Shaping a nanobody against a DsrE/DsrF/DsrH-like protein

The target is a DsrE/DsrF/DsrH-like protein from Micrococcales, possibly one domain of a longer chain. Its site spans loops, strands and helices, mixing acidic side chains with hydrophobic patches and exposed backbone.

Target sequence: MSDLKIAVVILETLENNNARVYRGLKTALEFKAAGDDVIVMFDGSGVETLAKIADAGHPMNGLISALGDTIIGACEFCAKSHKVFEPIRDGGFPLLSDNGGEASVRKLVVDGYQIMNF

Starting nanobody: QVQLQESGGGLVQPGGSLRLSCAASGFKLSVRNMSWVRQAPGEGREWVSDINPFGDRKFYADSVKGRFTIARDNVKNTLYLLMDSLKSDDTAVYYCARSWFFNKKTKKPTFEHWGQGTQVTVSS

A model of the two together, with the target as the first chain:
Amino acid sequence: MSDLKIAVVILETLENNNARVYRGLKTALEFKAAGDDVIVMFDGSGVETLAKIADAGHPMNGLISALGDTIIGACEFCAKSHKVFEPIRDGGFPLLSDNGGEASVRKLVVDGYQIMNF
Amino acid sequence: QVQLQESGGGLVQPGGSLRLSCAASGFKLSVRNMSWVRQAPGEGREWVSDINPFGDRKFYADSVKGRFTIARDNVKNTLYLLMDSLKSDDTAVYYCARSWFFNKKTKKPTFEHWGQGTQVTVSS
Repeated sequence: MSDLKIAVVILETLENNNARVYRGLKTALEFKAAGDDVIVMFDGSGVETLAKIADAGHPMNGLISALGDTIIGACEFCAKSHKVFEPIRDGGFPLLSDNGGEASVRKLVVDGYQIMNF
Repeated sequence: QVQLQESGGGLVQPGGSLRLSCAASGFKLSVRNMSWVRQAPGEGREWVSDINPFGDRKFYADSVKGRFTIARDNVKNTLYLLMDSLKSDDTAVYYCARSWFFNKKTKKPTFEHWGQGTQVTVSS
């Protein structure tokens, strides 16, 4: 069965709650491994998490590779305000701005995704 | 399960136009980074164009910029490549792909899902 639609939204920083970030990424991997329609988005302060774990030397970098094309990107406004715009862009991740410069969570819900915030 | 099916290829004269289609099932195009990639006979695959998730940014290889337009229809869950001013060098099998474009110094994009392709032939 692979008709579940899940959006895992990472809002947390590693500094504030490393375990919550890890649980979110591993939850997305569980859905991916099951063949479900899962996406991962980095929003709010979570854009800092993407900037850090996208680095090849980071212990969690392997999770980025494993998640692969389930990672749809990061909120652009948030990336700029948290001063991680360039590392995210240069890492090849999409910057999402379709809600007035921010990533649209509403479009995910309209498209049928259940939202899981971490 | 993810499926991608290209169509719309064919034989066309130089200067002509074609519209390629890619019907997607098993996921929503509206939230994914999607690519067109082509492969000419005897050559490796060449990236042609990207459309980012939500569709607000589009990117093109220099070889096709100004001539090709990537677009999508979220209602039909279908990706398009509008090809104008076609040249013999555009002759190739064209694939649509769900992509995670990853360019850390000369590395090619990684594609986990792509279609079977559609042939475009431009001959005088």

All structures and binding outcomes here are computed, not measured. Numbering runs sequentially along each chain, not by an antibody scheme.

The starting design, which serves as the first lead, uses all three binding loops. CDR1 lies near target D37 and L108, CDR2 near target P94 and L96, and CDR3 around target D69. Each design is made from the current lead and compared with it.

The first design, F27H with R57N, is a large predicted regression. In the lead, F27 of CDR1 only grazes target D37, whereas R57 of CDR2 forms a salt bridge with target E76. The variant has no reliable modelled position on the target. Losing the charge pair to a short, neutral asparagine is a plausible cause, though F27H may contribute.

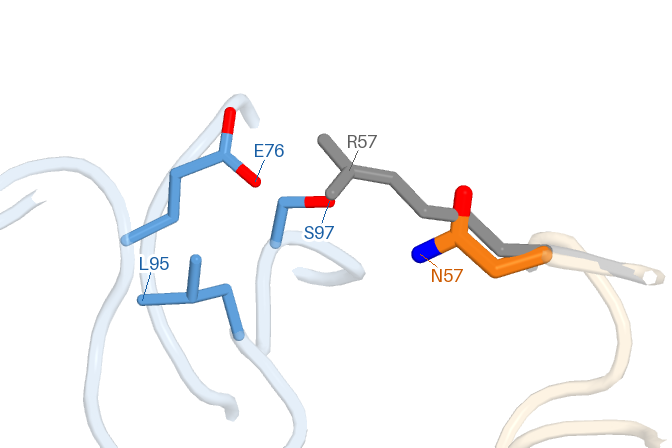
R57N laid onto the lead's pose near target E76, L95 and S97, with the old side chain gray, the new orange and target residues blue. Only one of the repeated predictions is pictured each time, with dashes for its possible hydrogen bonds; a bond that most other predictions lack is treated as absent in the text.

The S99N and H113R variant is expected to lose affinity. In CDR3, N99 rests against target D69, which serine hardly reached, and hydrogen bonds to the backbone of target I71. R113, however, loses the histidine's hydrogen bond to D69. That loss may outweigh the gains: an arginine near an aspartate does not guarantee a salt bridge.

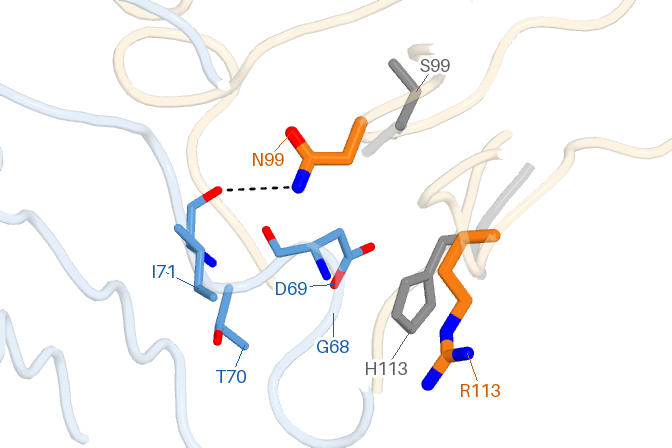
S99N and H113R beside target G68, D69, T70 and I71.

F27P with S99G is predicted to be strongly detrimental to binding. The old side chains only brush target D37 and D69, respectively, so direct contacts do not explain why the variant cannot be placed reliably. Proline restricts the backbone and glycine loosens it, and either could disturb its loop.

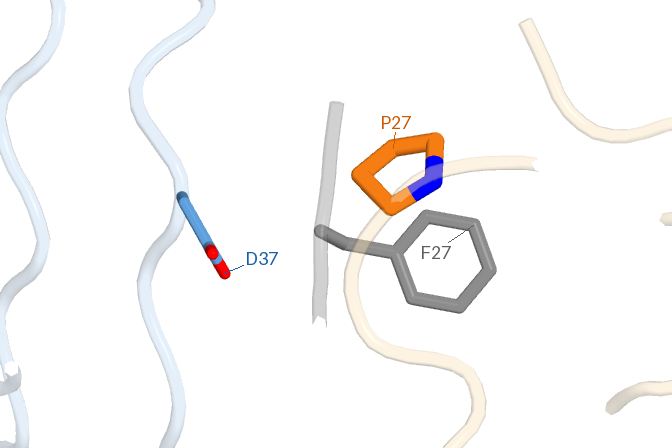
F27P beside target D37.

Combining F54Y with R57L gives a large computed regression. The lead's F54, in CDR2, sits against target L96, D98, K107 and L108, while the variant's placement is uncertain. Tyrosine brings a hydroxyl that may be awkward to bury there, and leucine cannot replace the salt bridge to target E76.

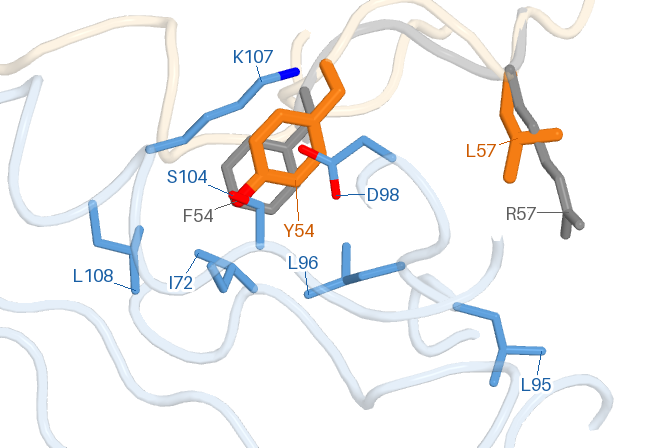
F54Y and R57L laid onto the lead's pose near target L96, D98, K107 and L108.

The G26Y and R32L variant is expected to lose much affinity. Binder G26 scarcely meets target D37, but R32 forms a salt bridge with it and hydrogen bonds to the backbone of target V38 and D69. A leucine side chain can do neither, which may explain why no dependable complex emerges. The bulk of Y26 could also interfere.

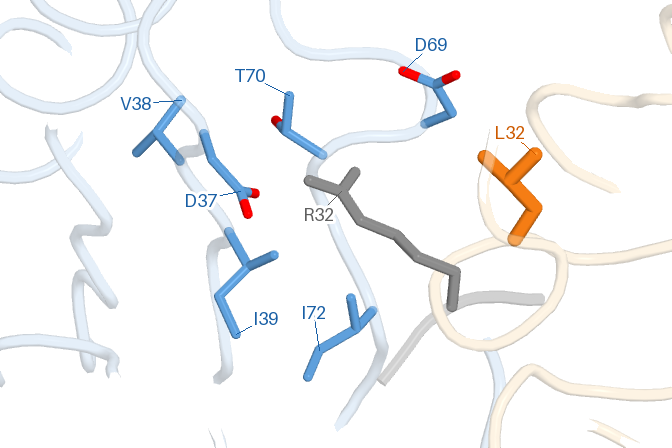
R32L near target D37, V38, I39 and D69.

V31M with E112R is predicted to be detrimental to binding. In the lead, V31 fits against target L108 and Y113, and E112 pairs with target K32 while hydrogen bonding to the backbone of target D69. The variant's pose is unresolved. Methionine may be too long for the valine's space, and the reversed charge may repel the target lysine.

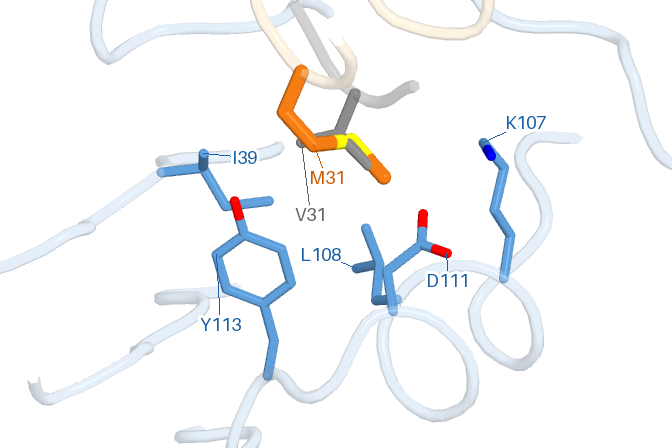
V31M near target I39, L108, D111 and Y113.

F102L with N103L is a predicted improvement and becomes the current lead. Where F102 of CDR3 merely grazed target G91, L102 makes a backbone-to-backbone hydrogen bond with target G92, and binder F101 now settles against G92 too. Since the bond involves no side chain, the smaller leucine probably helps by letting the loop approach. Position 103 has no lasting contact before or after, though an indirect role is possible.

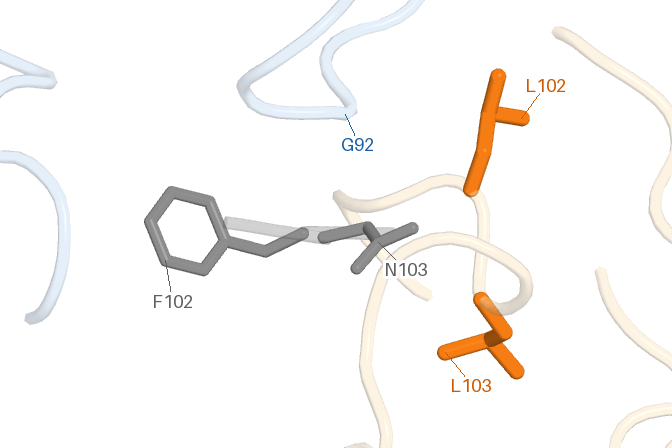
F102L and N103L near target G92, with the old binder laid onto the new pose.

The R98N and F101H variant is expected to lose affinity sharply. Asparagine removes the charge behind the salt bridge from binder R98 to target D69, and histidine puts a more polar ring where F101 meets target G92. No trustworthy pose results, and either CDR3 change could be responsible.

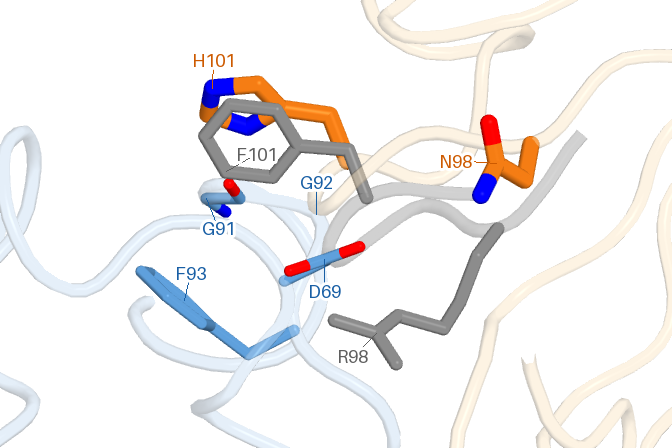
R98N and F101H near target D69, G91, G92 and F93.

F27R with R57Q is predicted to be very harmful to binding. Glutamine is longer than the asparagine tried at binder position 57, yet it still offers target E76 no positive charge. The complex is poorly defined, so the new arginine near target D37 apparently does not compensate and may itself unsettle CDR1.

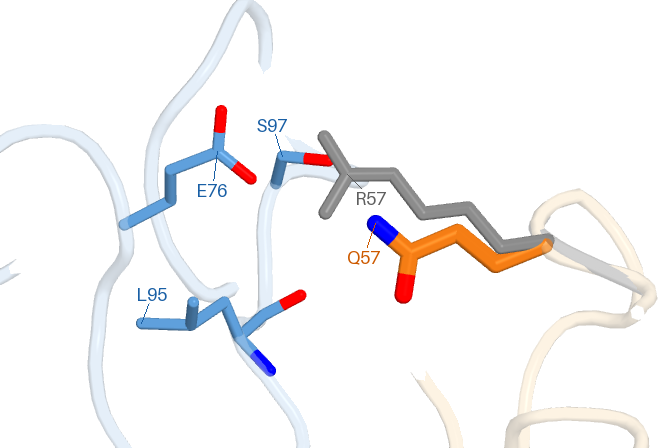
R57Q laid onto the lead's pose near target E76, L95 and S97.

R32Y with R57Y is a large modelled regression. The binder gives up the arginines that pair with target D37 and E76, and its position becomes uncertain. Tyrosine can donate a hydrogen bond, but its rigid, neutral ring seems a poor substitute for a flexible cation beside these acids.

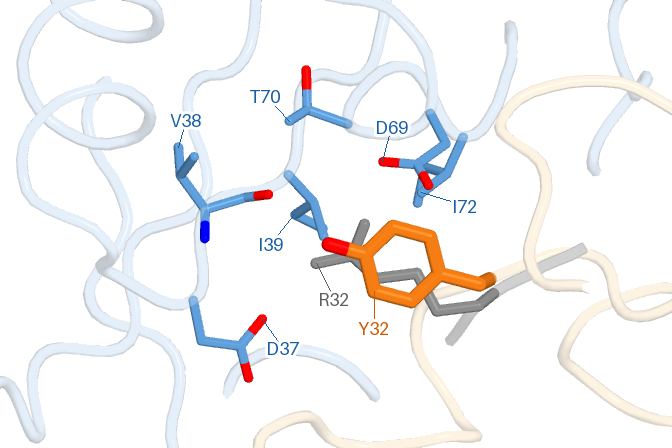
R32Y laid onto the lead's pose near target D37, V38 and D69.

The S99N and W100L variant is expected to keep about the same affinity, and the lead stays. L100 retains the tryptophan's packing on target G68, D69, I71 and F93 but no longer reaches I64. This time N99 only brushes target D69. Elsewhere, binder K28 and L102 gain contact with target D111 and P94, respectively, while binder F54 leaves target L96. Position 100 appears to tolerate a smaller hydrophobic group.

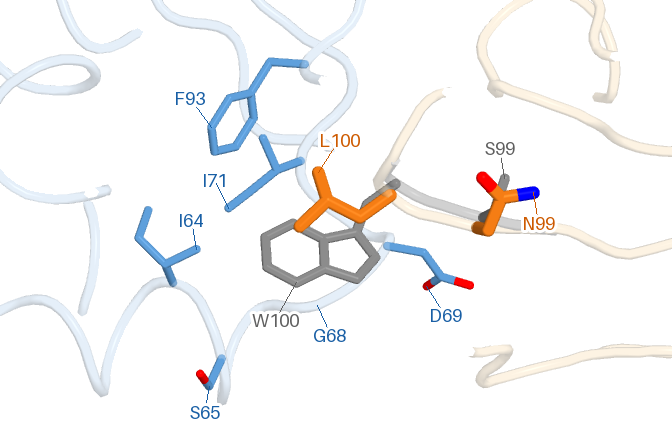
W100L and S99N near target I64, G68, D69, I71 and F93.

N33L with F101R is predicted to benefit binding, and both changes are carried forward. L33 in CDR1 lies against target P94 as asparagine did, offering a nonpolar surface that may suit the proline ring better. R101 keeps the contact with target G92 and extends to F93. Binder N52 also gains a hydrogen bond to the backbone of target L95, although binder F54 loses touch with target L96. Neither change can be credited alone.

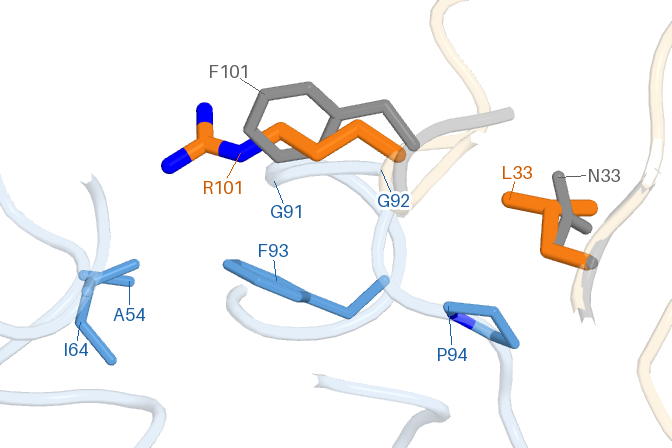
F101R and N33L near target G91, G92, F93 and P94.

R32K with L103Q brings essentially no predicted change and is not kept. The lysine preserves the hydrogen bond to the backbone of target D69 but drops the arginine's contacts with target D37, V38 and I39. Binder V31 loses a contact with target D111, and Q103, like leucine, makes no steady contact. This suggests that the D37 salt bridge is dispensable when a flexible cation still reaches the D69 backbone.

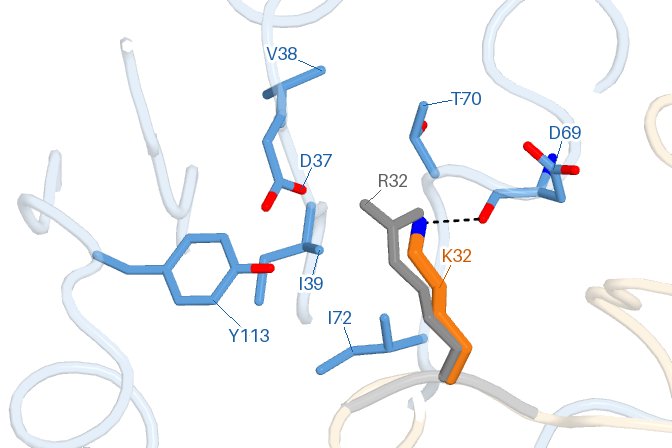
R32K near target D37, V38, I39 and D69.

The K28T and W100F variant is expected to gain affinity and becomes the current lead. K28 in CDR1 formed a salt bridge with target D111. The compact threonine instead hydrogen bonds to target K5 and D37, also reaches D37 through its own backbone, and lies against target D111 and Y113. F100 keeps target G68, D69 and F93 while releasing I64 and I71, and binder V31 leaves target D111. The new polar network is an attractive explanation, but T28 is not tested alone.

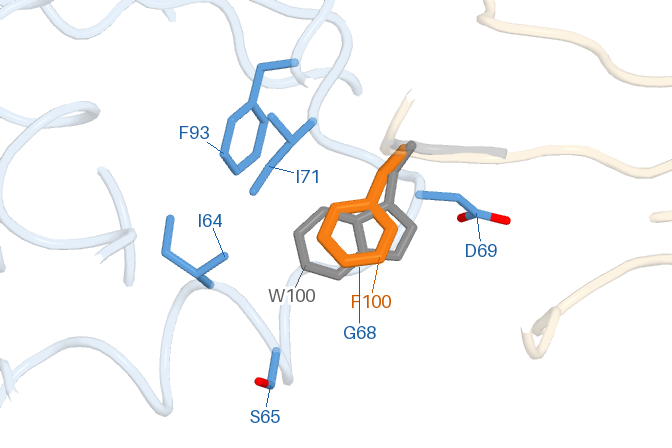
W100F near target I64, G68, D69, I71 and F93.

T28D with R32H is predicted to be highly detrimental to binding. Aspartate puts a negative charge near target D37 and D111, just as the short, mostly neutral histidine removes a positive one from the same area. The variant has no convincing pose, plausibly because CDR1 now repels this acidic patch.

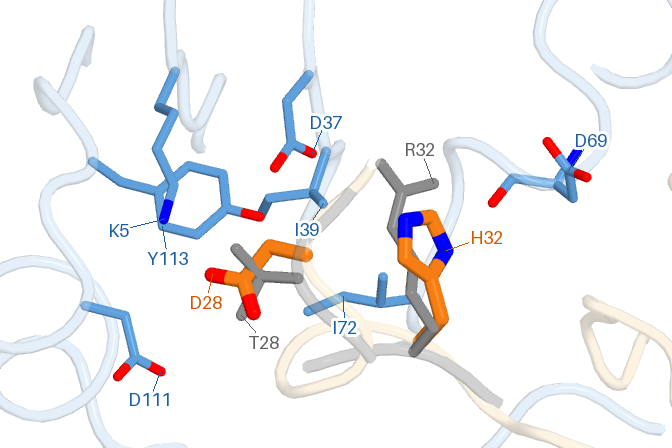
R32H and T28D laid onto the lead's pose near target K5, D37, D69 and D111.

L33N with L102F, restoring two starting residues, is a large computed regression. N33 no longer holds contact with target P94, and binder N52 loses its bond to target L95. F102 abandons the backbone bond with target G92 and lies instead against target I64, G68, I71 and F93. The larger ring may be drawing CDR3 into a less favorable arrangement.

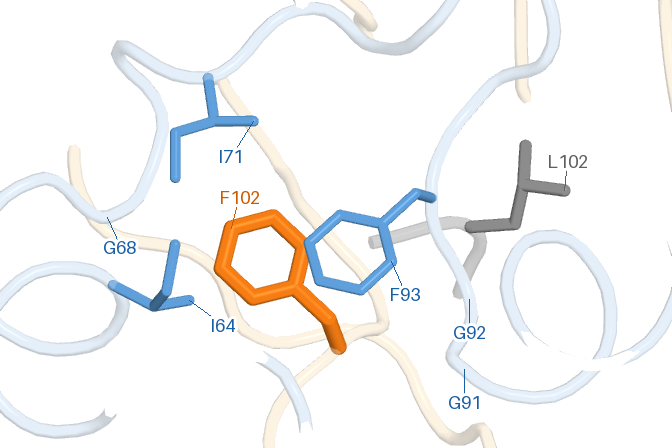
L102F near target I64, G68, I71, G92 and F93, with the old binder laid onto the new pose.

The P53G and L102F variant is expected to lose affinity. Here F102 keeps the backbone bond to target G92 and touches P94. Binder P53 nestled against target I72, P94 and L96, whereas glycine only skims target K107. Binder V31, N52 and D56 also lose their respective contacts with target L108, L95 and S97, suggesting that proline both covers a hydrophobic patch and braces its surroundings.

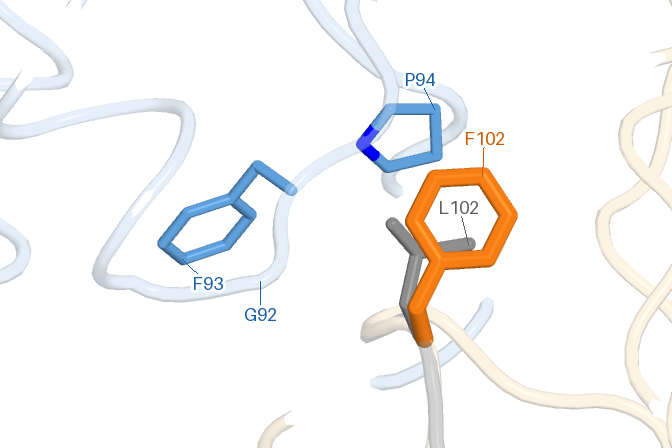
L102F near target G92, F93 and P94.

L102F with E112Q is predicted to be severely detrimental to binding. F102 again keeps its backbone bond to target G92, but loses the leucine's packing there. Q112 still bonds to the backbone of target D69 and now rests on G68, but cannot form the salt bridge with target K32. Binder F100 gains contact with target I64, while binder T28 loses it with target D111. The missing charge pair may matter, although every design that restores F102 also fares worse.

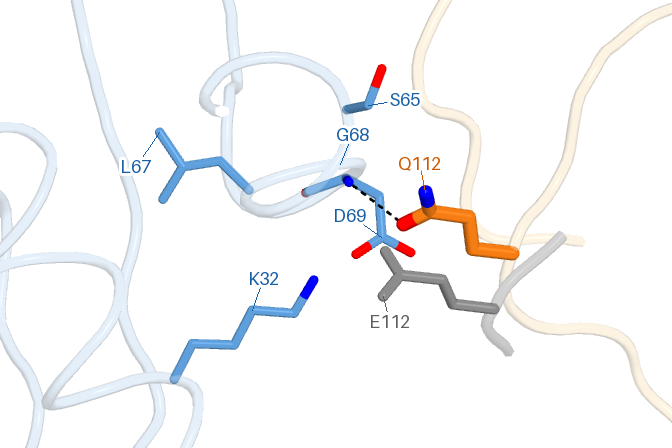
E112Q near target K32, G68 and D69.

The best design overall carries K28T, N33L, W100F, F101R, F102L and N103L. It is predicted to bind far better than the start, and its interface is modelled with confidence.

Final nanobody: QVQLQESGGGLVQPGGSLRLSCAASGFTLSVRLMSWVRQAPGEGREWVSDINPFGDRKFYADSVKGRFTIARDNVKNTLYLLMDSLKSDDTAVYYCARSFRLLKKTKKPTFEHWGQGTQVTVSS

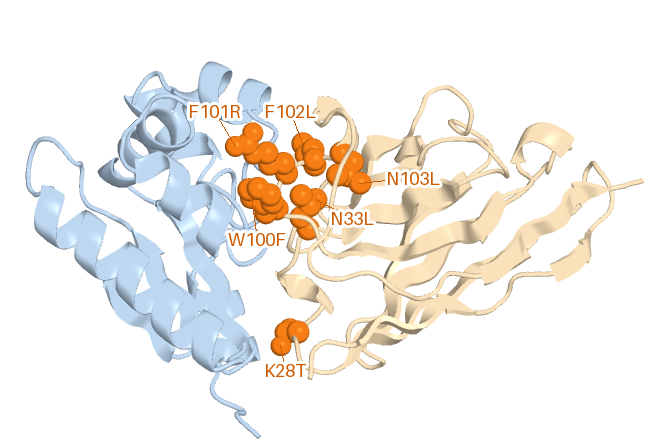
The final complex, with the target pale blue, the binder pale orange and side chains that differ from the start as orange spheres.

Because the changes come in pairs, preferences at single positions remain inferences. The predictions favor a binder that matches the target's charges: arginine or lysine at 32 for the backbone of target D69, arginines at 57 and 98 for target E76 and D69, and glutamate at 112 for target K32. They also favor hydrogen bonding from threonine at 28 to target K5 and D37, and from histidine at 113 to target D69.

For packing, the favored binder residues are V31 and F54 at target L108, L33 and P53 at target P94, and a hydrophobic side chain at 100, which need not be as large as tryptophan. R101 and L102 suit the close approach to target G92. The predictions argue against neutralizing or reversing the charges at binder positions 32, 57, 98 and 112, placing an acid at 28, returning phenylalanine to 102, or making proline and glycine substitutions that could reshape the loops.